# Fitting a nanobody to the helical face of a SufE family protein

A surface that mixes aromatic rings with charged side chains poses a chemical problem: a binder must shield the rings from water without burying charges unpaired. The target here, a SufE family protein from a Chromatiales bacterium, presents such a surface.

Target sequence: METLERIIETFEFFEDWEDRYRYLEELGERLSAFPEGLKTPEHLVHGCVSQVWVVAEPQPGSQPTVLRFRGDSDTPIIKGILAILLAMYDGRTPDEALALEPDELFQRLGIYEHLSPNRHVGVYAMVEKFRNLARACRRAA

Starting nanobody: QVQLVESGGGLVQAGGSLRLSCAASGSISRFFTMGWYRQAPGKQRELVAAILSSGTIGYADSVKGRFTLSRDNAKNTVYLQMNSLKPEDTAVYYCNVLDLGSYWGQGTQVTVSS

Computed backbone of the complex, before any changes:
């Protein structure tokens, strides 16, 4: 929540796309390391030109149960967009995660306006992966 | 783990100047975007000046032309030069790396009397 609020504030503070692009790359470079053993076909986001992996798991001992999301990408700008999604989705219950509207946020930040069509498709696929993981965790609860 | 310590606040008359410093303990990566926030009593904390890792600097409209932000990477220190101060600038000022969770220092009080 607070990390997402600061990301939004920074985007709105620096309106030039070159500045926002570099900030996205910074966000991606600062993501926690993602284990090589988790880079499997099951965790891959299909429909992305870039390689993107996302996993989710219930946080042990949480009440109500909240989800831990992790992810990685081989492409700096996509990894930065993934960092925004992680800030939105991490620490949420499955029902809270399914209520999120990341497409509205990406529109507000101008991200969709500045992506090529192939990257648009990839970002939609990333969002759907987060939703599918939340649905799967809800059923297991 | 990085801790940020603000200093340089004080009491000054309207039209005066202050220079705030933000010293980091430990090393700050060149990839960190840093900024100065302020919080007046009963108001939400607001970002007033920031510098991206690329070196691009931005300012809130309320302080443009009066505040100047600079960064000394060798000293892990960010400065905020505040000129032409107004009573509306009265607040506690905080520096932060813009995407560090909820870790805030104690800040430094700036009080501008008319």
């Amino acid at each position: 929540m607070e990390t997402l609020e600061r990301i939004i504030e920074t985007f709105e503070f620096f309106e030039d796309w070159e500045d926002r692009y570099r900030y996205l790359e910074e966000l991606g470079e600062r993501l926690s390391a993602f284990p090589e053993g988790l880079k499997t076909p099951e965790h891959l986001v299909h429909g992305c030109v870039s390689q993107v992996w996302v996993v989710a798991e219930p946080q042990p001992g949480s009440q109500p149960t909240v989800l831990r999301f992790r992810g990685d990408s081989d492409t700096p700008i996509i990894k930065g967009i993934l960092a925004i999604l992680l800030a939105m989705y991490d620490g949420r219950t499955p029902d809270e995660a399914l209520a999120l509207e990341p497409d509205e946020l990406f529109q507000r930040l101008g991200i969709y306006e500045h992506l090529s069509p192939n990257r648009h498709v990839g970002v939609y696929a990333m969002v759907e992966k987060f939703r599918n993981l939340a649905r799967a965790c809800r059923r297991a609860a | 783990q990085v801790q940020l310590v603000e200093s340089g606040g004080g009491l000054v008359q309207a039209g005066g100047s202050l220079r705030l410093s933000c010293a980091a303990s430990g090393s700050i990566s060149r990839f960190f975007t840093m900024g100065w926030y302020r919080q007046a009593p009963g108001k939400q904390r607001e970002l007033v000046a920031a510098i991206l890792s690329s070196g691009t600097i931005g300012y809130a409209d309320s302080v443009k032309g009066r505040f100047t932000l600079s960064r000394d990477n060798a000293k892990n220190t960010v400065y905020l030069q505040m000129n032409s101060l107004k009573p509306e600038d009265t607040a506690v000022y905080y520096c932060n790396v813009l995407d560090l969770g909820s870790y805030w220092g104690q800040g430094t009080q700036v009080t501008v009397s008319s």

All structures and binding effects described here are computed rather than measured. Numbering is sequential along each chain. Substituted residues are the binder's, and their contact partners are the target's. Each mutant is compared with its parent, the best design so far, and replaces it only if predicted to bind better.

## The CDR1 and CDR2 contacts

The first mutant combines Leu52Arg and Asp99Asn. Leu52, in CDR2, rests against target Phe14 and Asp19; Asp99, in CDR3, pairs with Arg30 but lies near the like-charged Glu26. The calculations point to a large loss in affinity. No reliable binding mode emerges, perhaps because arginine brings charge against an aromatic ring while asparagine forfeits a salt bridge.

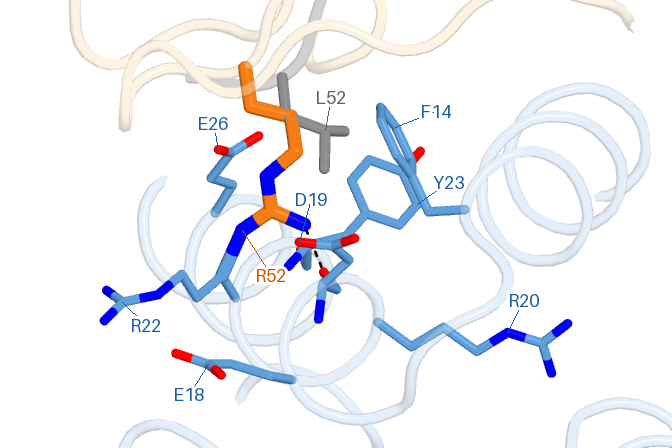
Leu52Arg near target Phe14 and Asp19, with the old side chain gray, the new one orange and target residues blue. Each close-up shows one of several predicted models, with close polar atoms joined by dashes; only those that persist from model to model count as bonds in the text.

Ser53Ala and Gly58Ser alter CDR2, where Ser53 hydrogen-bonds to target Glu26 and Gly58 grazes Phe13 and Phe14. The modeled complex suggests tighter binding, and both are carried forward. Ala53 lies against Glu26, while Ser58 contacts both phenylalanines and hydrogen-bonds to the Phe13 backbone, plausibly filling space that glycine leaves empty.

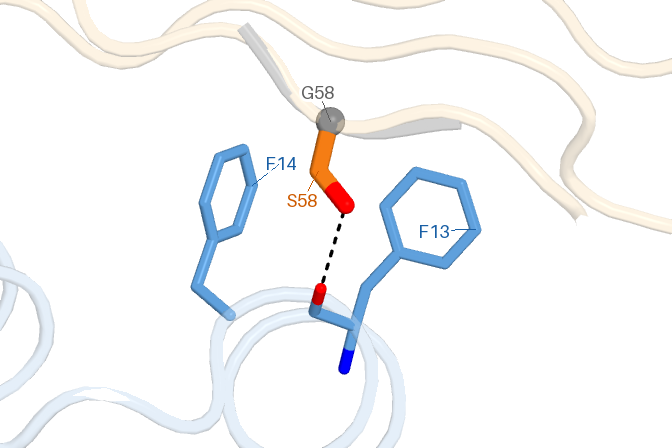
Gly58Ser beside target Phe13 and Phe14.

Phe31Lys, Phe32Tyr and Thr33Pro in CDR1 accompany Leu100Met in CDR3. Phe31 contacts target Arg30, and Thr33 touches Tyr23 and hydrogen-bonds to Glu26; Phe32 and Leu100 make only glancing contacts. This binder should bind more avidly than its parent, which it replaces. Lys31 forms a backbone hydrogen bond with Arg30, and Tyr32 leans on that arginine. Pro33 gives up the Glu26 bonds, but binder Ser54 acquires them, and framework Tyr37 bonds to target Arg6. The gain may reflect this collective rearrangement.

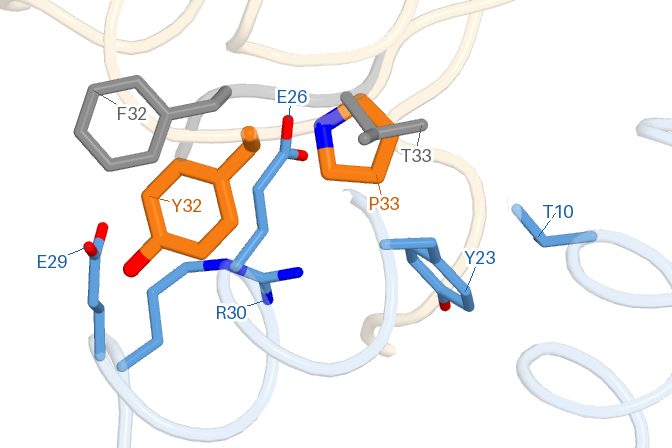
Thr33Pro and Phe32Tyr near target Tyr23, Glu26 and Arg30.

## Around target Phe14, Asp19 and Tyr23

Leu52Tyr, Ala53His, Ser54Gln and Gly101Gln come next. Leu52 now contacts target Phe14 and Tyr23, Ala53 and Ser54 hydrogen-bond to Glu26, and the Gly101 backbone bonds to Arg6. Together they are expected to weaken binding greatly. The binder cannot be placed with confidence; three enlarged neighbors may crowd CDR2 off the helix.

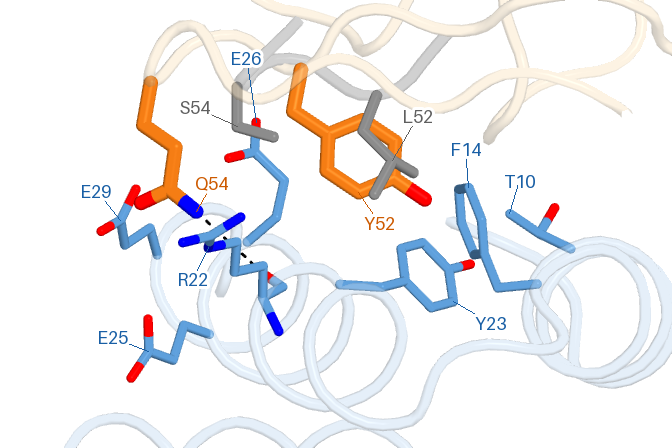
Leu52Tyr and Ser54Gln near target Phe14, Tyr23 and Glu26.

Leu52Glu replaces the same leucine, while Ser102Lys replaces a CDR3 serine hydrogen-bonded to target Glu2. Affinity is estimated to be far lower than the parent's. The nanobody docks differently, with Glu52 meeting target Val49 and Arg119 and Lys102 lacking a steady partner. A carboxylate probably suits the original aromatic patch poorly.

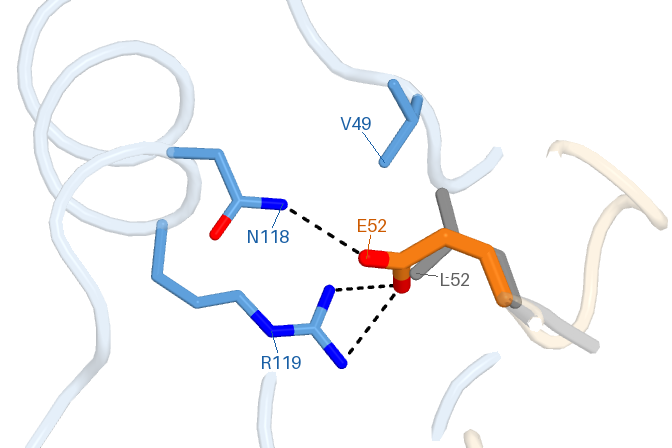
Leu52Glu near target Val49 and Arg119, with the parent laid onto the new pose.

Thr56Met and Asp99Met replace two polar residues. Thr56 touches target Phe14 and Asp19; Asp99 contacts Ile7, hydrogen-bonds to Tyr23 and pairs with Arg30. The prediction is no real difference, so the parent stays. Met56 touches Asp19 and Met99 lies against Leu27 and Arg30, suggesting that nonpolar contact, with new backbone bonds elsewhere, offsets the lost salt bridge.

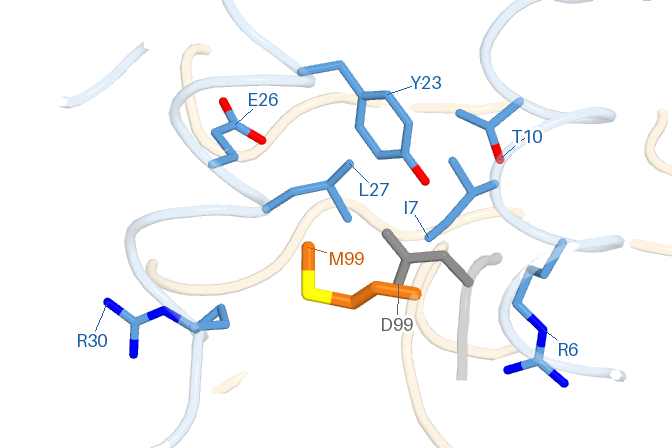
Asp99Met among target Tyr23, Leu27 and Arg30.

Leu52Ser and Ala53Gly trim side chains that meet the target's Phe14–Tyr23 pair and Glu26, respectively. Modeling suggests much looser binding. No dependable complex forms, possibly because the loop loses nonpolar surface while becoming more flexible.

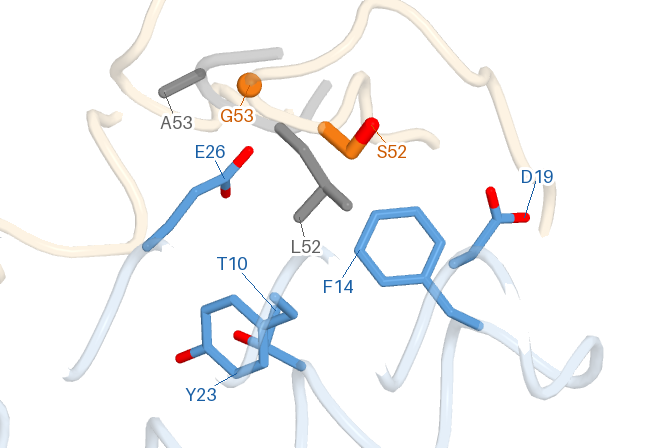
Leu52Ser and Ala53Gly near target Phe14, Tyr23 and Glu26.

Leu52Met and Thr56Asp change two residues that share target Phe14. This binder should bind less avidly than the parent. Met52 spreads across Phe14, Asp19, Arg22, Tyr23 and Glu26, while Asp56 forms a salt bridge with Arg22 but approaches Asp19. Repulsion between the carboxylates, or the cost of ordering methionine, may outweigh the added contacts.

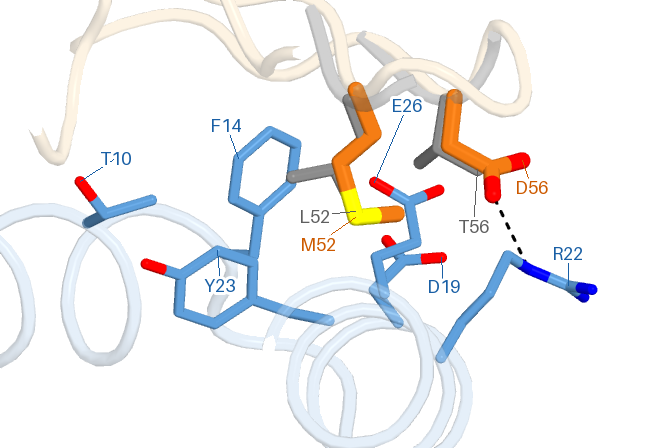
Leu52Met and Thr56Asp near target Phe14, Asp19 and Arg22.

## From target Phe13 across to Glu26

Ser54Leu and Ser58Tyr replace the serines hydrogen-bonded to target Glu26 and the Phe13 backbone. The pair is expected to weaken binding severely. No credible placement results, consistent with bulky groups displacing short polar contacts.

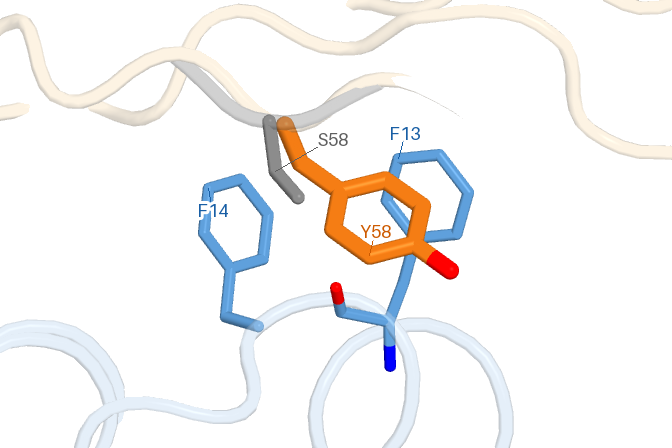
Ser58Tyr beside target Phe13 and Phe14, with the mutant laid onto the parent's pose.

Ala50Met, Leu52Phe, Ile57Trp and Leu98Asn are introduced together. Ala50 and Leu52 cover the target's aromatic patch, Ile57 skims Phe14, and Leu98 touches Thr10 while its backbone bonds to Arg6. Estimated affinity falls far below the parent's. The binding geometry is unresolved; overfilling around Phe14 is plausible, though no single substitution can be blamed.

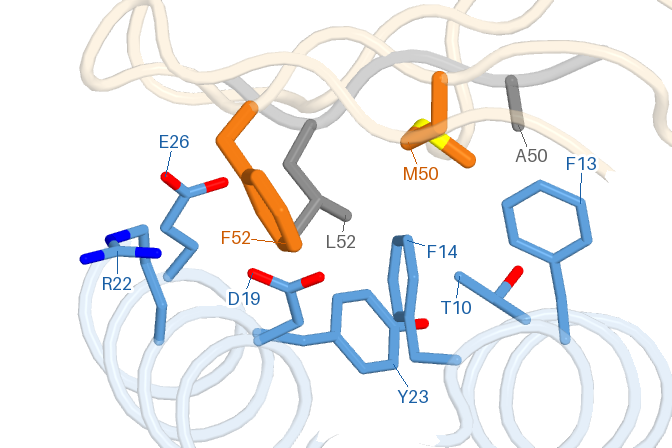
Leu52Phe and Ala50Met near target Phe13, Phe14 and Tyr23.

Ser58Met and Leu98Glu replace the serine at target Phe13 and the leucine against Thr10. The calculations indicate a large loss in affinity. No convincing arrangement appears, perhaps because methionine lacks the bonding hydroxyl and glutamate is costly to strip of water.

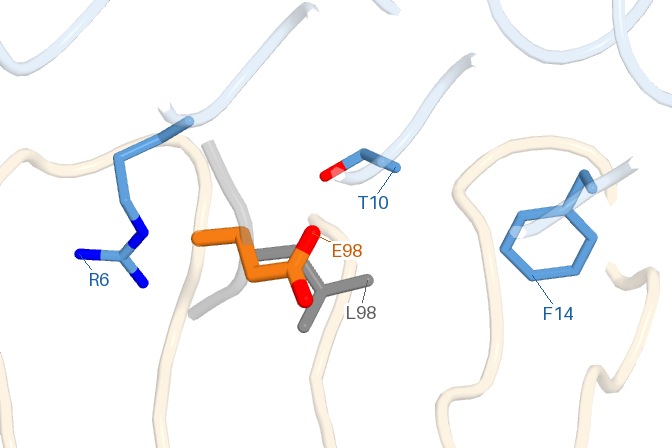
Leu98Glu near target Arg6 and Thr10, with the mutant laid onto the parent's pose.

Leu52Ser returns with Ser54Gly, affecting the contacts with target Phe14, Tyr23 and Glu26. Modeling suggests sharply loosened binding. The complex is again uncertain, plausibly because CDR2 surrenders both a nonpolar contact and a hydrogen-bonding hydroxyl.

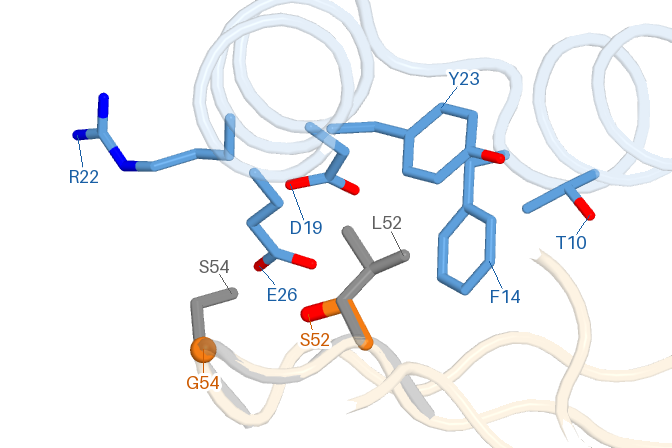
Leu52Ser and Ser54Gly near target Phe14, Tyr23 and Glu26, with the mutant laid onto the parent's pose.

Pro33Gly and Leu52Ala shrink a proline that brushes target Tyr23, Glu26 and Arg30, and the leucine on the aromatic pair. This binder should bind less avidly than the parent. It shifts: Ala52 meets Phe14 and Asp19, and Gly33 gains a backbone bond to Glu26 as binder Ala53 and Ser54 lose theirs. Alanine seems too short to span both rings.

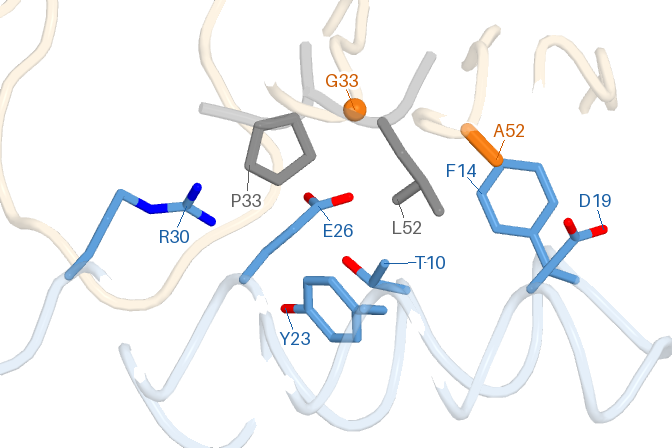
Leu52Ala and Pro33Gly near target Phe14, Asp19 and Glu26.

## Around target Arg6, Thr10 and Arg30

Pro33Leu, Ala53Val, Ser58Ala and Asp99Lys span all three loops. Pro33 skims target Tyr23, Ala53 meets Glu26, Ser58 bonds to Phe13, and Asp99 engages Tyr23 and Arg30. The set is expected to weaken binding greatly. Leu33 reaches Tyr23 and Glu26 and Val53 preserves its contacts, but Ala58 loses the hydrogen bond and Lys99 scarcely engages. That missing bond and a positive charge near Arg6 and Arg30 may both contribute.

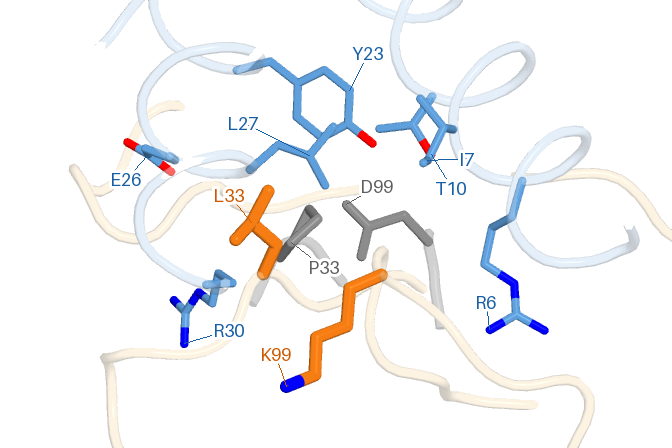
Asp99Lys and Pro33Leu near target Arg6, Tyr23 and Arg30.

Ile57Thr and Leu98Ser put hydroxyls where isoleucine grazes target Phe14 and leucine rests on Thr10. Affinity is estimated to be higher than the parent's, and both are carried forward. Thr57 remains peripheral, whereas Ser98 keeps the backbone bond to Arg6 and bonds to Thr10 through both backbone and side chain. This polar pairing is a likely explanation, although neither substitution is tested alone.

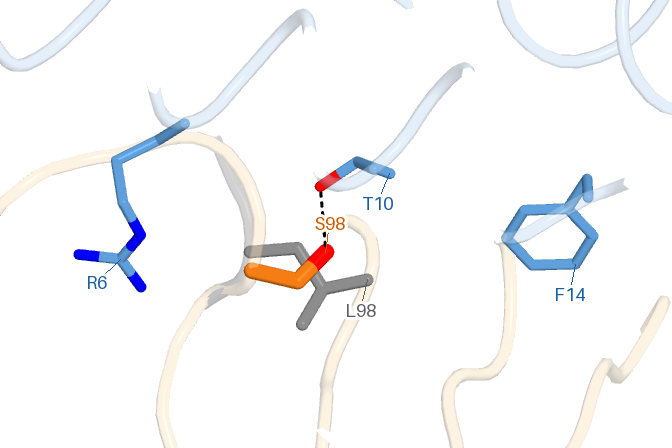
Leu98Ser beside target Arg6 and Thr10.

Lys31Glu and Thr57Ser change residues that now only brush target Arg30 and Phe14. The prediction is a loss in affinity. The new residues are equally peripheral, and Glu31 makes no salt bridge, so direct contacts do not explain the result. Elsewhere, binder Tyr37 loses its bond to target Arg6.

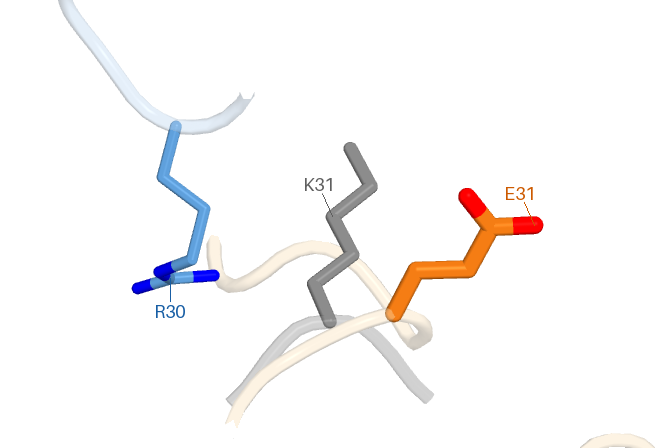
Lys31Glu near target Arg30.

Tyr32Gln replaces the ring lying against target Arg30, and Thr57Ile restores isoleucine at the fringe of Phe14. The modeled complex suggests much looser binding. Both new residues hardly reach the target, and the bond from binder Tyr37 to Arg6 disappears. Losing an aromatic face against arginine may be costly, though position 57 could also matter.

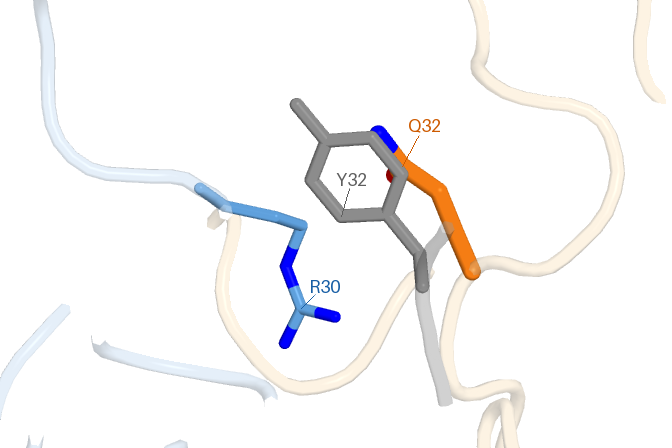
Tyr32Gln near target Arg30.

## The interface as a whole

The best design is the parent established by Ile57Thr and Leu98Ser, which also carries Phe31Lys, Phe32Tyr, Thr33Pro, Ser53Ala, Gly58Ser and Leu100Met. It is predicted to bind far better than the starting nanobody, with a confidently modeled interface.

Final sequence: QVQLVESGGGLVQAGGSLRLSCAASGSISRKYPMGWYRQAPGKQRELVAAILASGTTSYADSVKGRFTLSRDNAKNTVYLQMNSLKPEDTAVYYCNVSDMGSYWGQGTQVTVSS

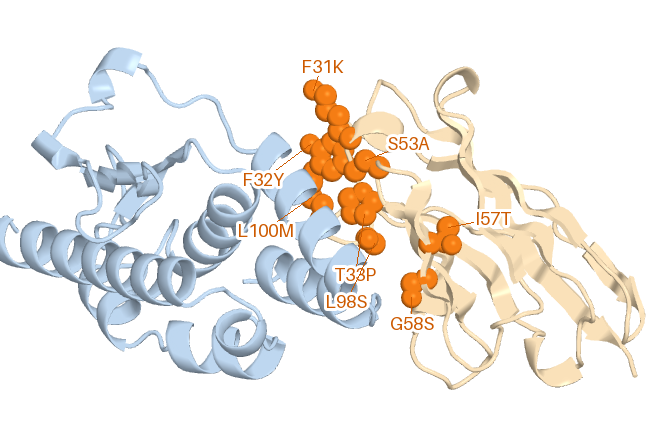
The final complex, with the target pale blue, the binder pale orange and side chains that differ from the start as orange spheres.

The predictions favor compact nonpolar side chains over the target's aromatic patch: binder Leu47, Ala50 and Ala60 against Phe13, and Leu52 across Phe14 and Tyr23. Every mutant replacing Leu52 fares worse, methionine and alanine least severely, although each also carries other changes.

Around this core, they favor small hydrogen-bonding residues: binder Ser54 at target Glu26, Ser58 at the Phe13 backbone and Ser98 at Thr10. Target Arg6 is held by Tyr37 and the CDR3 backbone, and target Arg30 by aromatic Tyr32 and acidic Asp99, for which methionine appears a tolerable alternative. The predictions disfavor combinations that crowd CDR2 with bulky groups or pare it down, as well as those placing charge at position 52, an acid beside target Asp19, or lysine between target Arg6 and Arg30.